Design review of a minibinder against StAR-related lipid transfer protein 5

The target was StAR-related lipid transfer protein 5.

Target sequence: MDPALAAQISEAVAEKMLQYRRDESGWKICWEGNGVSVSWRPSVEFPGNLYRGEGIVNGTPEQVWDCVKPLAGTLRDKWDENVKSFEIIESITDTQCVSRTTTPSAVMKLISPRDFVDLVLVKTYEDGTISSNATSVEHLLCPPKPGYVRGFNHPCGCFCGPLPGEPHKTSLVTFFQTDLSGYLPQGVVDSFFPRSMAGFYANLQKAVKKFYG

Starting binder sequence: SEEEEKKEEYALQILLSLLDGLGMKFSSQEEAVEFLESVFDEAENEENPNVKKFFELLSEVDEEKVSKLIDFIEKNEDELEEFFERQKKKRQ

A model of the two together, with the target as the first chain:
């Protein structure tokens, strides 16, 4: 993939991620529990929703980042029940890559397996926050694969950052706006994503304890 | 009525997606509907209250109630999958 084009795409995605993070209006809560909230608003990228997950994870930012980073060496595919496999297709720089993620079926196979081909950029901020910034792209090495519905991630990712005065806790804010493609009723999709995001936080907390506790 | 037709189409879309995910292939939508009719007949005789509850929730499903159906499916996945696997085997 052309590095200049990849940088242009990823910087635009990173700017949208910052906009989502700082805009506190227009969000509606659709899930709350165990110190985690999931909120939604209509997406401007596609006819679906932008979801925001917010939670505090017991673990250092480095430990939490190891579990969620969309880079080589991640622990994510070892604990995340929503990730069947994670593969680096192309390393562009130390902080930018193209990846393929596959998902298992969900809801008694009502939601069939998907794959996603994403351009990912990782950024670090002066306050110690690390962000992931991703969107789906086409890649010559990743044509549609039999057995998977090709999904599309619109600008998405997370902010993984320290909490002042609490070095063993991490603020994790996630943004997710995914077109699962296919003909699922929108209500099924809208019911699935908040629960999947809440489960992600619960399983992440268990994973940090398992790997670092 | 139009409201009943919308609910029936909503439930049908869910069921067709579920059958496809479970690996059931049909040569036409008519064949799939005929199979579903036999499944509904079997569900009426089912002793498992969770299978009966699934079809009760499905009969009422719409955009406002689908979250309850999805939650019920996830909590009872093994029992529901076992029921549908039995129906799949009867078709073979």
């Amino acid at each position: 993939m052309d590095p200049a084009l990849a940088a242009q795409i990823s910087e635009a995605v990173a700017e949208k991620m910052l906009q989502y993070r700082r805009d506190e209006s227009g969000w509606k809560i659709c899930w709350e529990g165990n110190g985690v909230s999931v909120s939604w608003r209509p997406s401007v990228e596609f006819p679906g929703n932008l979801y925001r997950g917010e939670g505090i994870v017991n673990g250092t930012p480095e430990q939490v980042w190891d579990c969620v980073k969309p880079l080589a060496g991640t622990l994510r595919d070892k604990w995340d029940e929503n990730v069947k496999s994670f593969e680096i297709i192309e390393s562009i720089t130390d902080t930018q890559c193209v990846s393929r993620t596959t998902t298992p079926s969900a809801v008694m196979k009502l939601i069939s397996p998907r794959d996603f081909v994403d351009l990912v950029l990782v950024k670090t901020y002066e306050d110690g926050t690390i962000s992931s910034n991703a969107t789906s792209v086409e890649h010559l090495l990743c044509p549609p694969k039999p057995g998977y519905v090709r999904g599309f991630n619109h600008p998405c990712g997370c902010f993984c950052g320290p909490l002042p005065g609490e070095p063993h806790k991490t603020s994790l804010v996630t943004f997710f706006q995914t077109d699962l493609s296919g003909y699922l009723p929108q209500g099924v999709v809208d019911s699935f994503f908040p629960r999947s995001m809440a489960g992600f936080y619960a399983n992440l907390q268990k994973a940090v304890k398992k790997f670092y506790g | 009525s139009e409201e009943e037709e919308k609910k029936e189409e909503y439930a049908l879309q869910i069921l067709l997606s579920l059958l496809d995910g479970l690996g059931m292939k049909f040569s036409s939508q008519e064949e799939a509907v005929e199979f579903l009719e036999s499944v509904f007949d079997e569900a009426e005789n089912e002793e498992n209250p969770n299978v009966k509850k699934f079809f009760e929730l499905l009969s009422e499903v719409d955009e406002e109630k689908v979250s309850k159906l999805i939650d019920f499916i996830e909590k009872n996945e093994d029992e529901l999958e076992e029921f549908f696997e039995r129906q799949k085997k009867k078709r073979q």

All structures and binding changes described here were predicted by computation, and none was measured in the lab.

The first variant combined Q29R and S67D, and it ranked higher for predicted binding than the starting design. On binder helix 4, S67 had only grazed target S191 and R195, whereas D67 hydrogen-bonded to the serine and made both a salt bridge and a backbone hydrogen bond with the arginine. Binder I70 lost its packing on that arginine. Position 29, on binder helix 2, had no steady target contact before or after. The new charge pair was therefore the likelier source of the gain, although neither mutation was tried alone. This variant became the template, the best design so far and the base for further mutations.

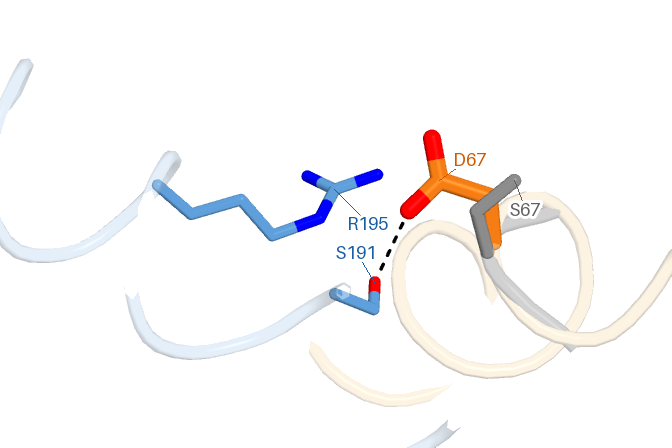
Binder mutation S67D beside target S191 and R195, with the old side chain in gray, the new one in orange and target residues in blue. Only one of the repeated predictions is pictured each time, with dashes for its possible hydrogen bonds; some don't hold up in repeat predictions, and the text doesn't count them.

For I14W, G21K and L22W together, the affinity prediction was a steep decline from the template. All three sat on binder helix 1, where I14 had packed against target L110 and V188, L22 had rested on target K109, and G21 had brushed the same lysine. The variant could not be placed on the target with confidence. Two bulky tryptophans may have crowded the interface, and the added lysine may have repelled target K109, but these effects could not be separated. The template stayed as it was.

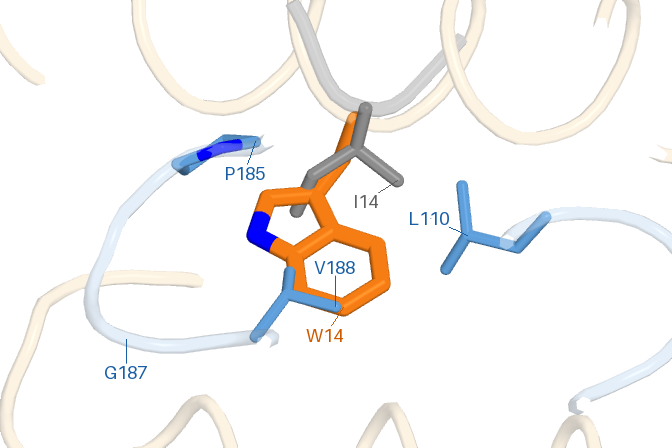
Binder mutation I14W, overlaid on the earlier design's pose, with target L110, P185, G187 and V188.

E47D was predicted to leave complex formation essentially unaffected. This binder loop position made no steady contact with the target as either glutamate or aspartate, so shortening the side chain while keeping its charge presumably changed little at the interface. The mutation was not carried forward.

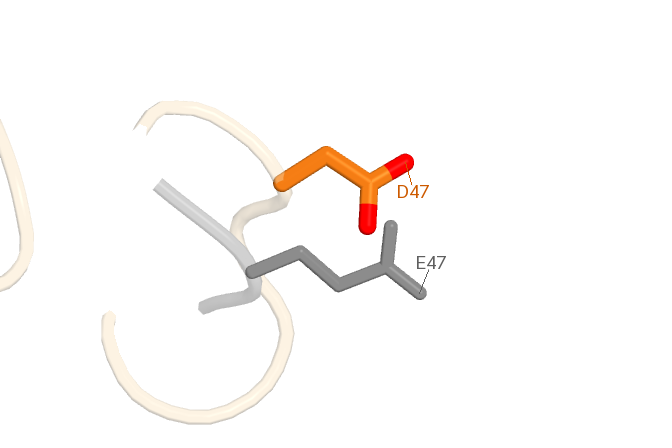
Binder mutation E47D, with no target residue near enough to be drawn.

The variant with I14F, E63Y and D71Y was a keeper, modelled to bind the target better. Binder F14 retained the isoleucine's contacts with target L110 and V188 and also reached target P185, a nonpolar patch suited to an aromatic ring. On binder helix 4, Y63 lay against target Q186, where E63 had only skimmed target G187. Binder Y71 still packed against target R195 but gave up the aspartate's salt bridge. Elsewhere, binder Y10 gained packing on target Q186 and a hydrogen bond to its backbone, and binder S17 met target P185. Broader coverage of this target loop plausibly explained the gain, and all three mutations entered the template.

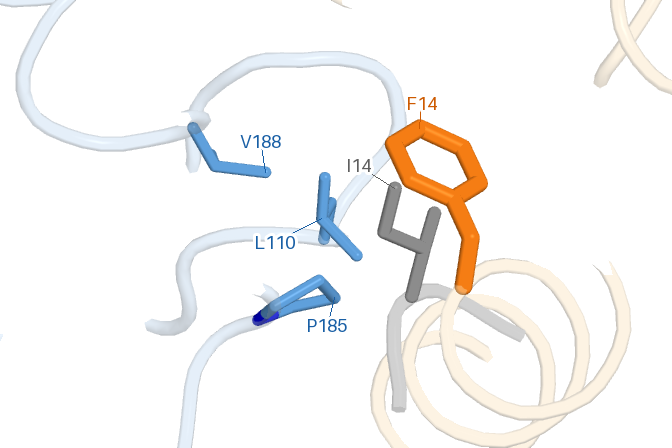
Binder mutation I14F with target L110, P185 and V188.

The reversion Y71D was expected to show binding on par with the template. Binder D71 recovered its salt bridge with target R195 while still packing against it. Binder Y63 also gained a hydrogen bond to target D190, and binder D67 a backbone hydrogen bond with target R195, yet these additions brought no clear benefit. Since either residue served at position 71, the preceding gain probably came from I14F, E63Y or both. The template kept Y71.

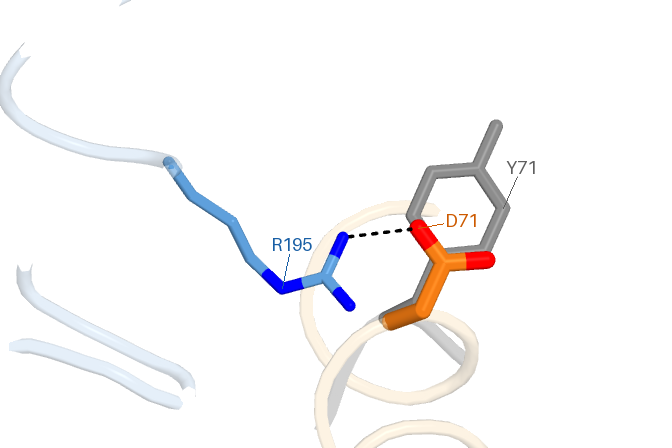
Binder mutation Y71D with target R195.

Benchmarked against the template, the variant with E77D and E81A ranked far lower for predicted binding. On binder helix 4, E77 had hydrogen-bonded to the backbone of target M108, and E81 had formed a salt bridge with target K109. Both replacements still touched the methionine, but both polar links disappeared. Aspartate was probably too short to reach the backbone, and alanine had no charge to offer the lysine. Which loss mattered more was unresolved, and the pair was discarded.

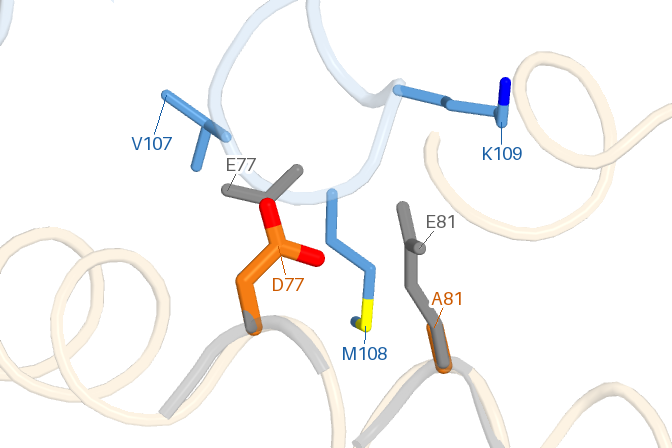
Binder mutations E77D and E81A with target V107, M108 and K109.

With L80R, predicted affinity fell far below that of the template. L80, on binder helix 4, had been one of several side chains gathered around target M108, and the variant yielded no reliable bound arrangement. Leucine seemed well matched to the nonpolar methionine, whereas a long, charged arginine would be costly to bury beside it. L80 was retained.

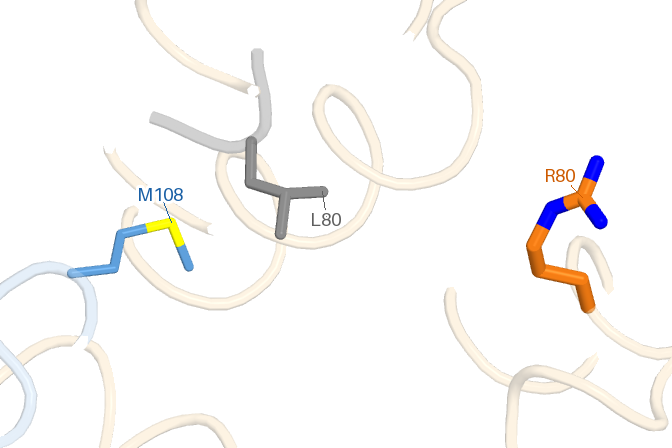
Binder mutation L80R, overlaid on the earlier design's pose, with target M108.

Together, I73M and E74Y were predicted to disfavor complex formation. On binder helix 4, M73 contacted target V107 and M108 just as the isoleucine had. Binder Y74 packed against target V107 and R195, where the glutamate had made only glancing contact with those residues and target F192. However, binder E77 lost its hydrogen bond to the backbone of target M108. The new side chains may have disturbed the fit against this loop enough to outweigh the added packing. Neither was kept.

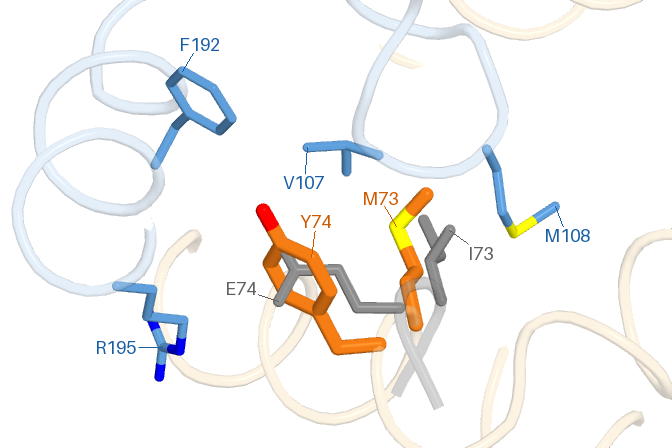
Binder mutations E74Y and I73M with target V107, M108, F192 and R195.

The I73V variant was one to drop, computed to bind the target much worse. Binder V73 still touched target V107 and M108, so the contacts did not explain the size of the decline. Valine is one carbon smaller than isoleucine, and looser packing against these nonpolar residues was one possible cause.

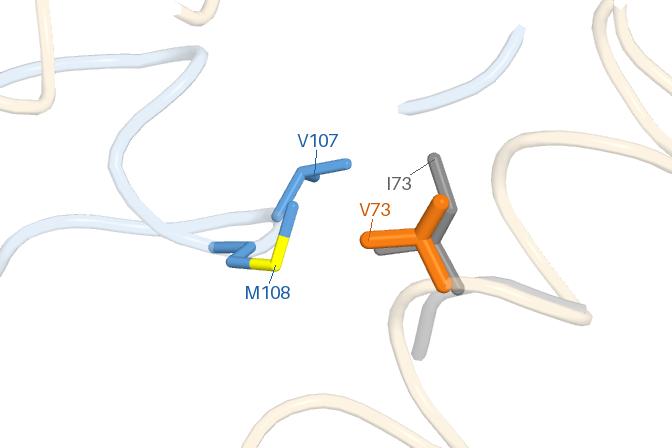
Binder mutation I73V with target V107 and M108.

The variant pairing D67Y with L80W was expected to bind far more weakly than the template. Binder D67 had hydrogen-bonded to target S191 and paired with target R195, while binder L80 had rested against target M108. No dependable model of the new complex emerged. Tyrosine removed the charge needed for the salt bridge, and tryptophan may have fitted poorly in the leucine's place. Either could have been responsible, and both were set aside.

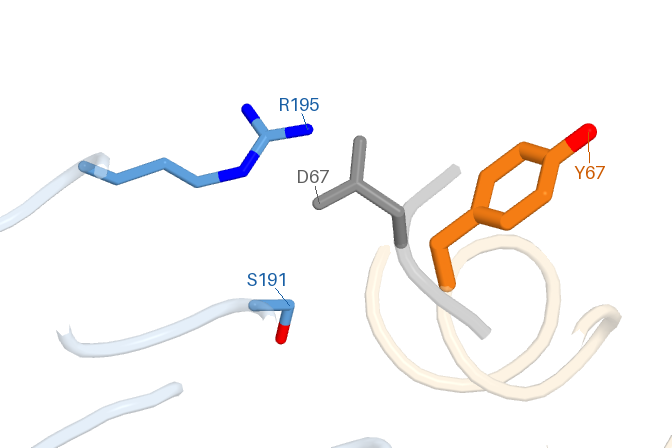
Binder mutation D67Y with target S191 and R195.

Compared with the template, the E74A variant ranked far lower for predicted binding. Its position on the target was uncertain, and the light contacts of binder E74 with target V107, F192 and R195 hardly accounted for so large an effect. In the starting design, however, this glutamate had formed a salt bridge with target R195, so its charge or reach may have mattered more than the template's contacts suggested. E74 stayed.

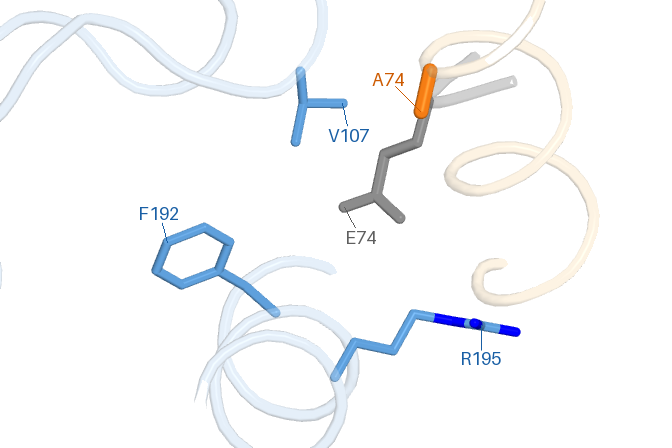
Binder mutation E74A with target V107, F192 and R195.

The affinity prediction for L80F was a sharp decline from the template. Where binder L80 had packed against target M108, the phenylalanine variant gave no trustworthy pose. Because this lone mutation kept the position nonpolar, hydrophobicity alone appeared insufficient, and the size and branched shape of leucine probably counted too. The template was unchanged.

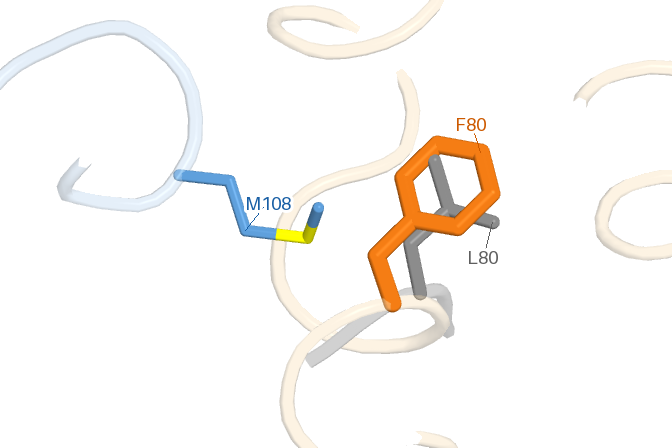
Binder mutation L80F, overlaid on the earlier design's pose, with target M108.

The combination of G21A, D67N and E77F was predicted to strongly disfavor complex formation. In the template, binder G21 had lain at the edge of target K109, binder D67 had engaged target S191 and R195, and binder E77 had bonded to the backbone of target M108. The variant could not be positioned reliably. Asparagine could not preserve the salt bridge, nor phenylalanine the side-chain hydrogen bond, so losing both acids was a plausible cause, though the alanine may have contributed. None was adopted.

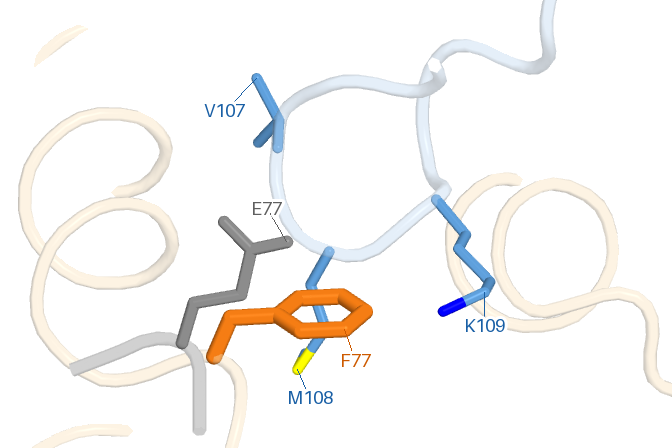
Binder mutation E77F, overlaid on the earlier design's pose, with target V107, M108 and K109.

The Y63Q variant was one to keep, predicted to bind the target better. Binder Y63 had leaned on target Q186, whereas Q63 packed against target G187 and hydrogen-bonded to its backbone, which glycine leaves accessible to a slender polar side chain. The binder also shifted on the target. Its F40 now met target M108 and L110, and its A43 met target L110. In exchange, binder Y10 lost its hold on target Q186, and binder F14 left target L110. The gain could have come from the new hydrogen bond, the repositioning or both. This variant became the template.

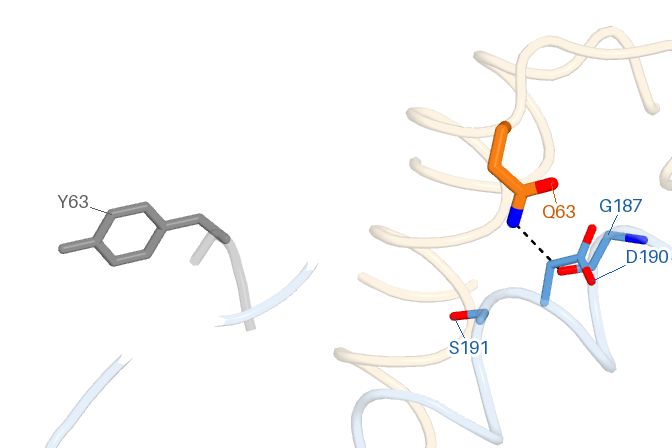
Binder mutation Y63Q, with the old binder overlaid on the new pose, beside target G187, D190 and S191.

The variant carrying V39W, F40Q and Y71E was expected to show much weaker binding than the new template. On binder helix 2, F40 had covered target M108 and L110, and V39 had grazed the latter, but neither replacement kept a steady target contact. Binder E71 scarcely reached target R195 despite its complementary charge. The pose moved again, restoring the earlier contacts of binder Y10 and F14, while binder A43 lost target L110 and binder E44 lost its hydrogen bond to target S112 and its salt bridge with target R114. Replacing a nonpolar ring with a polar amide may have released this part of the binder, but F40Q was not tested alone. The variant was rejected.

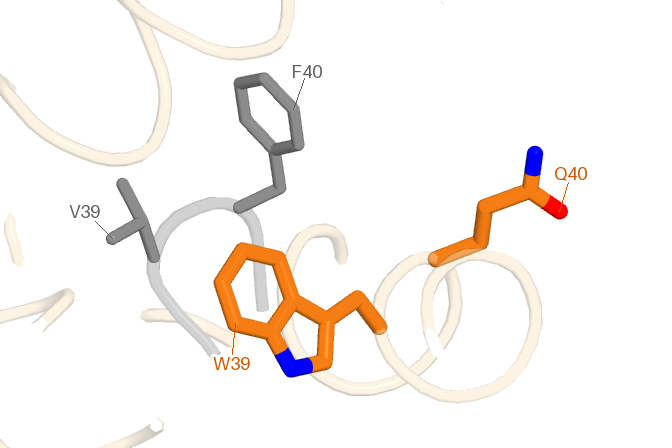
Binder mutations F40Q and V39W, with the old binder overlaid on the new pose and no target residue near enough to be drawn.

Set against the template, the variant with E77M and L80Y ranked lower for predicted binding. Both new side chains packed against target M108, as their predecessors had, but binder F84 lost its contact with that residue. The larger tyrosine may have crowded the group around the methionine, consistent with the other replacements of binder L80, although the share due to E77M was unknown. Neither mutation was retained.

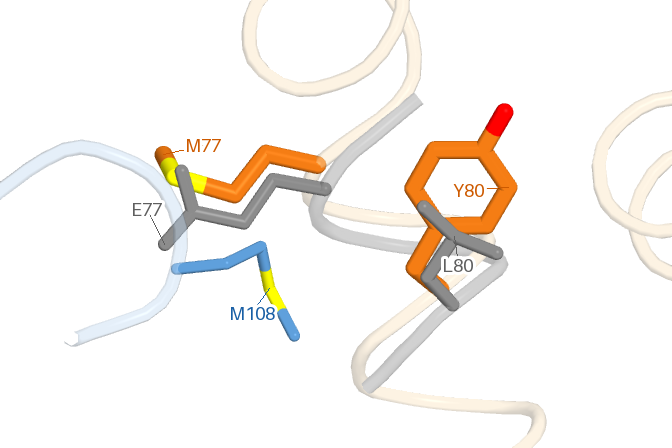
Binder mutations E77M and L80Y with target M108.

The best design overall was the Y63Q variant, which differed from the start by I14F, Q29R, E63Q, S67D and D71Y. It ranked far above the starting design for predicted binding, and its interface was modelled with confidence.

Final binder sequence: SEEEEKKEEYALQFLLSLLDGLGMKFSSREEAVEFLESVFDEAENEENPNVKKFFELLSEVDQEKVDKLIYFIEKNEDELEEFFERQKKKRQ

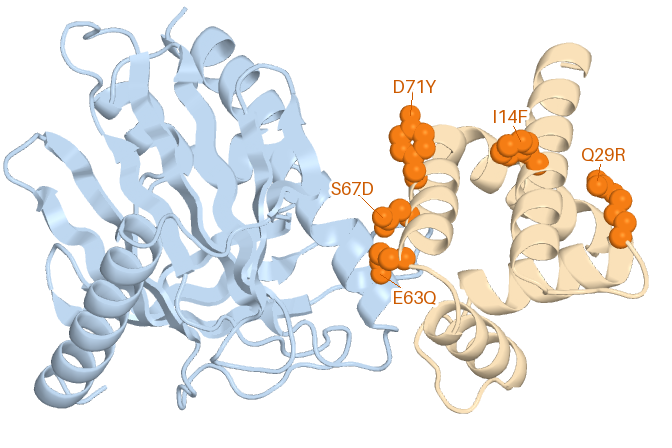
The whole final complex, with the target in pale blue, the binder in pale orange and the side chains that differ from the start as orange spheres.

The predictions favored a binder that fitted closely around target V107, M108 and L110. Binder I70, I73, L80 and F84 supplied nonpolar packing from helix 4, joined in the final pose by F40, A43 and F54. Shape appeared to matter, with isoleucine preferred at 73 and leucine at 80. A second nonpolar patch, spanning target Y183 to V188, was met by binder F55, L58 and V66. Around these patches, the favored design placed glutamine at binder position 63 against the backbone of target G187, aspartate at 67 by target S191, and glutamate at 74 by target R195. It also kept glutamates at binder positions 77 and 81 beside target M108, and at 44 by target S112 and R114, although these were never varied alone.

Binder position 71 accepted tyrosine or aspartate, and position 47 either acid. The predictions argued against shrinking binder I73, putting a charged or aromatic residue at 80, or trimming E74 to alanine. Less directly, because the mutations came in groups, they also argued against replacing the binder's acids at 67, 77 and 81, placing tryptophans at 14 and 22, or making position 40 polar.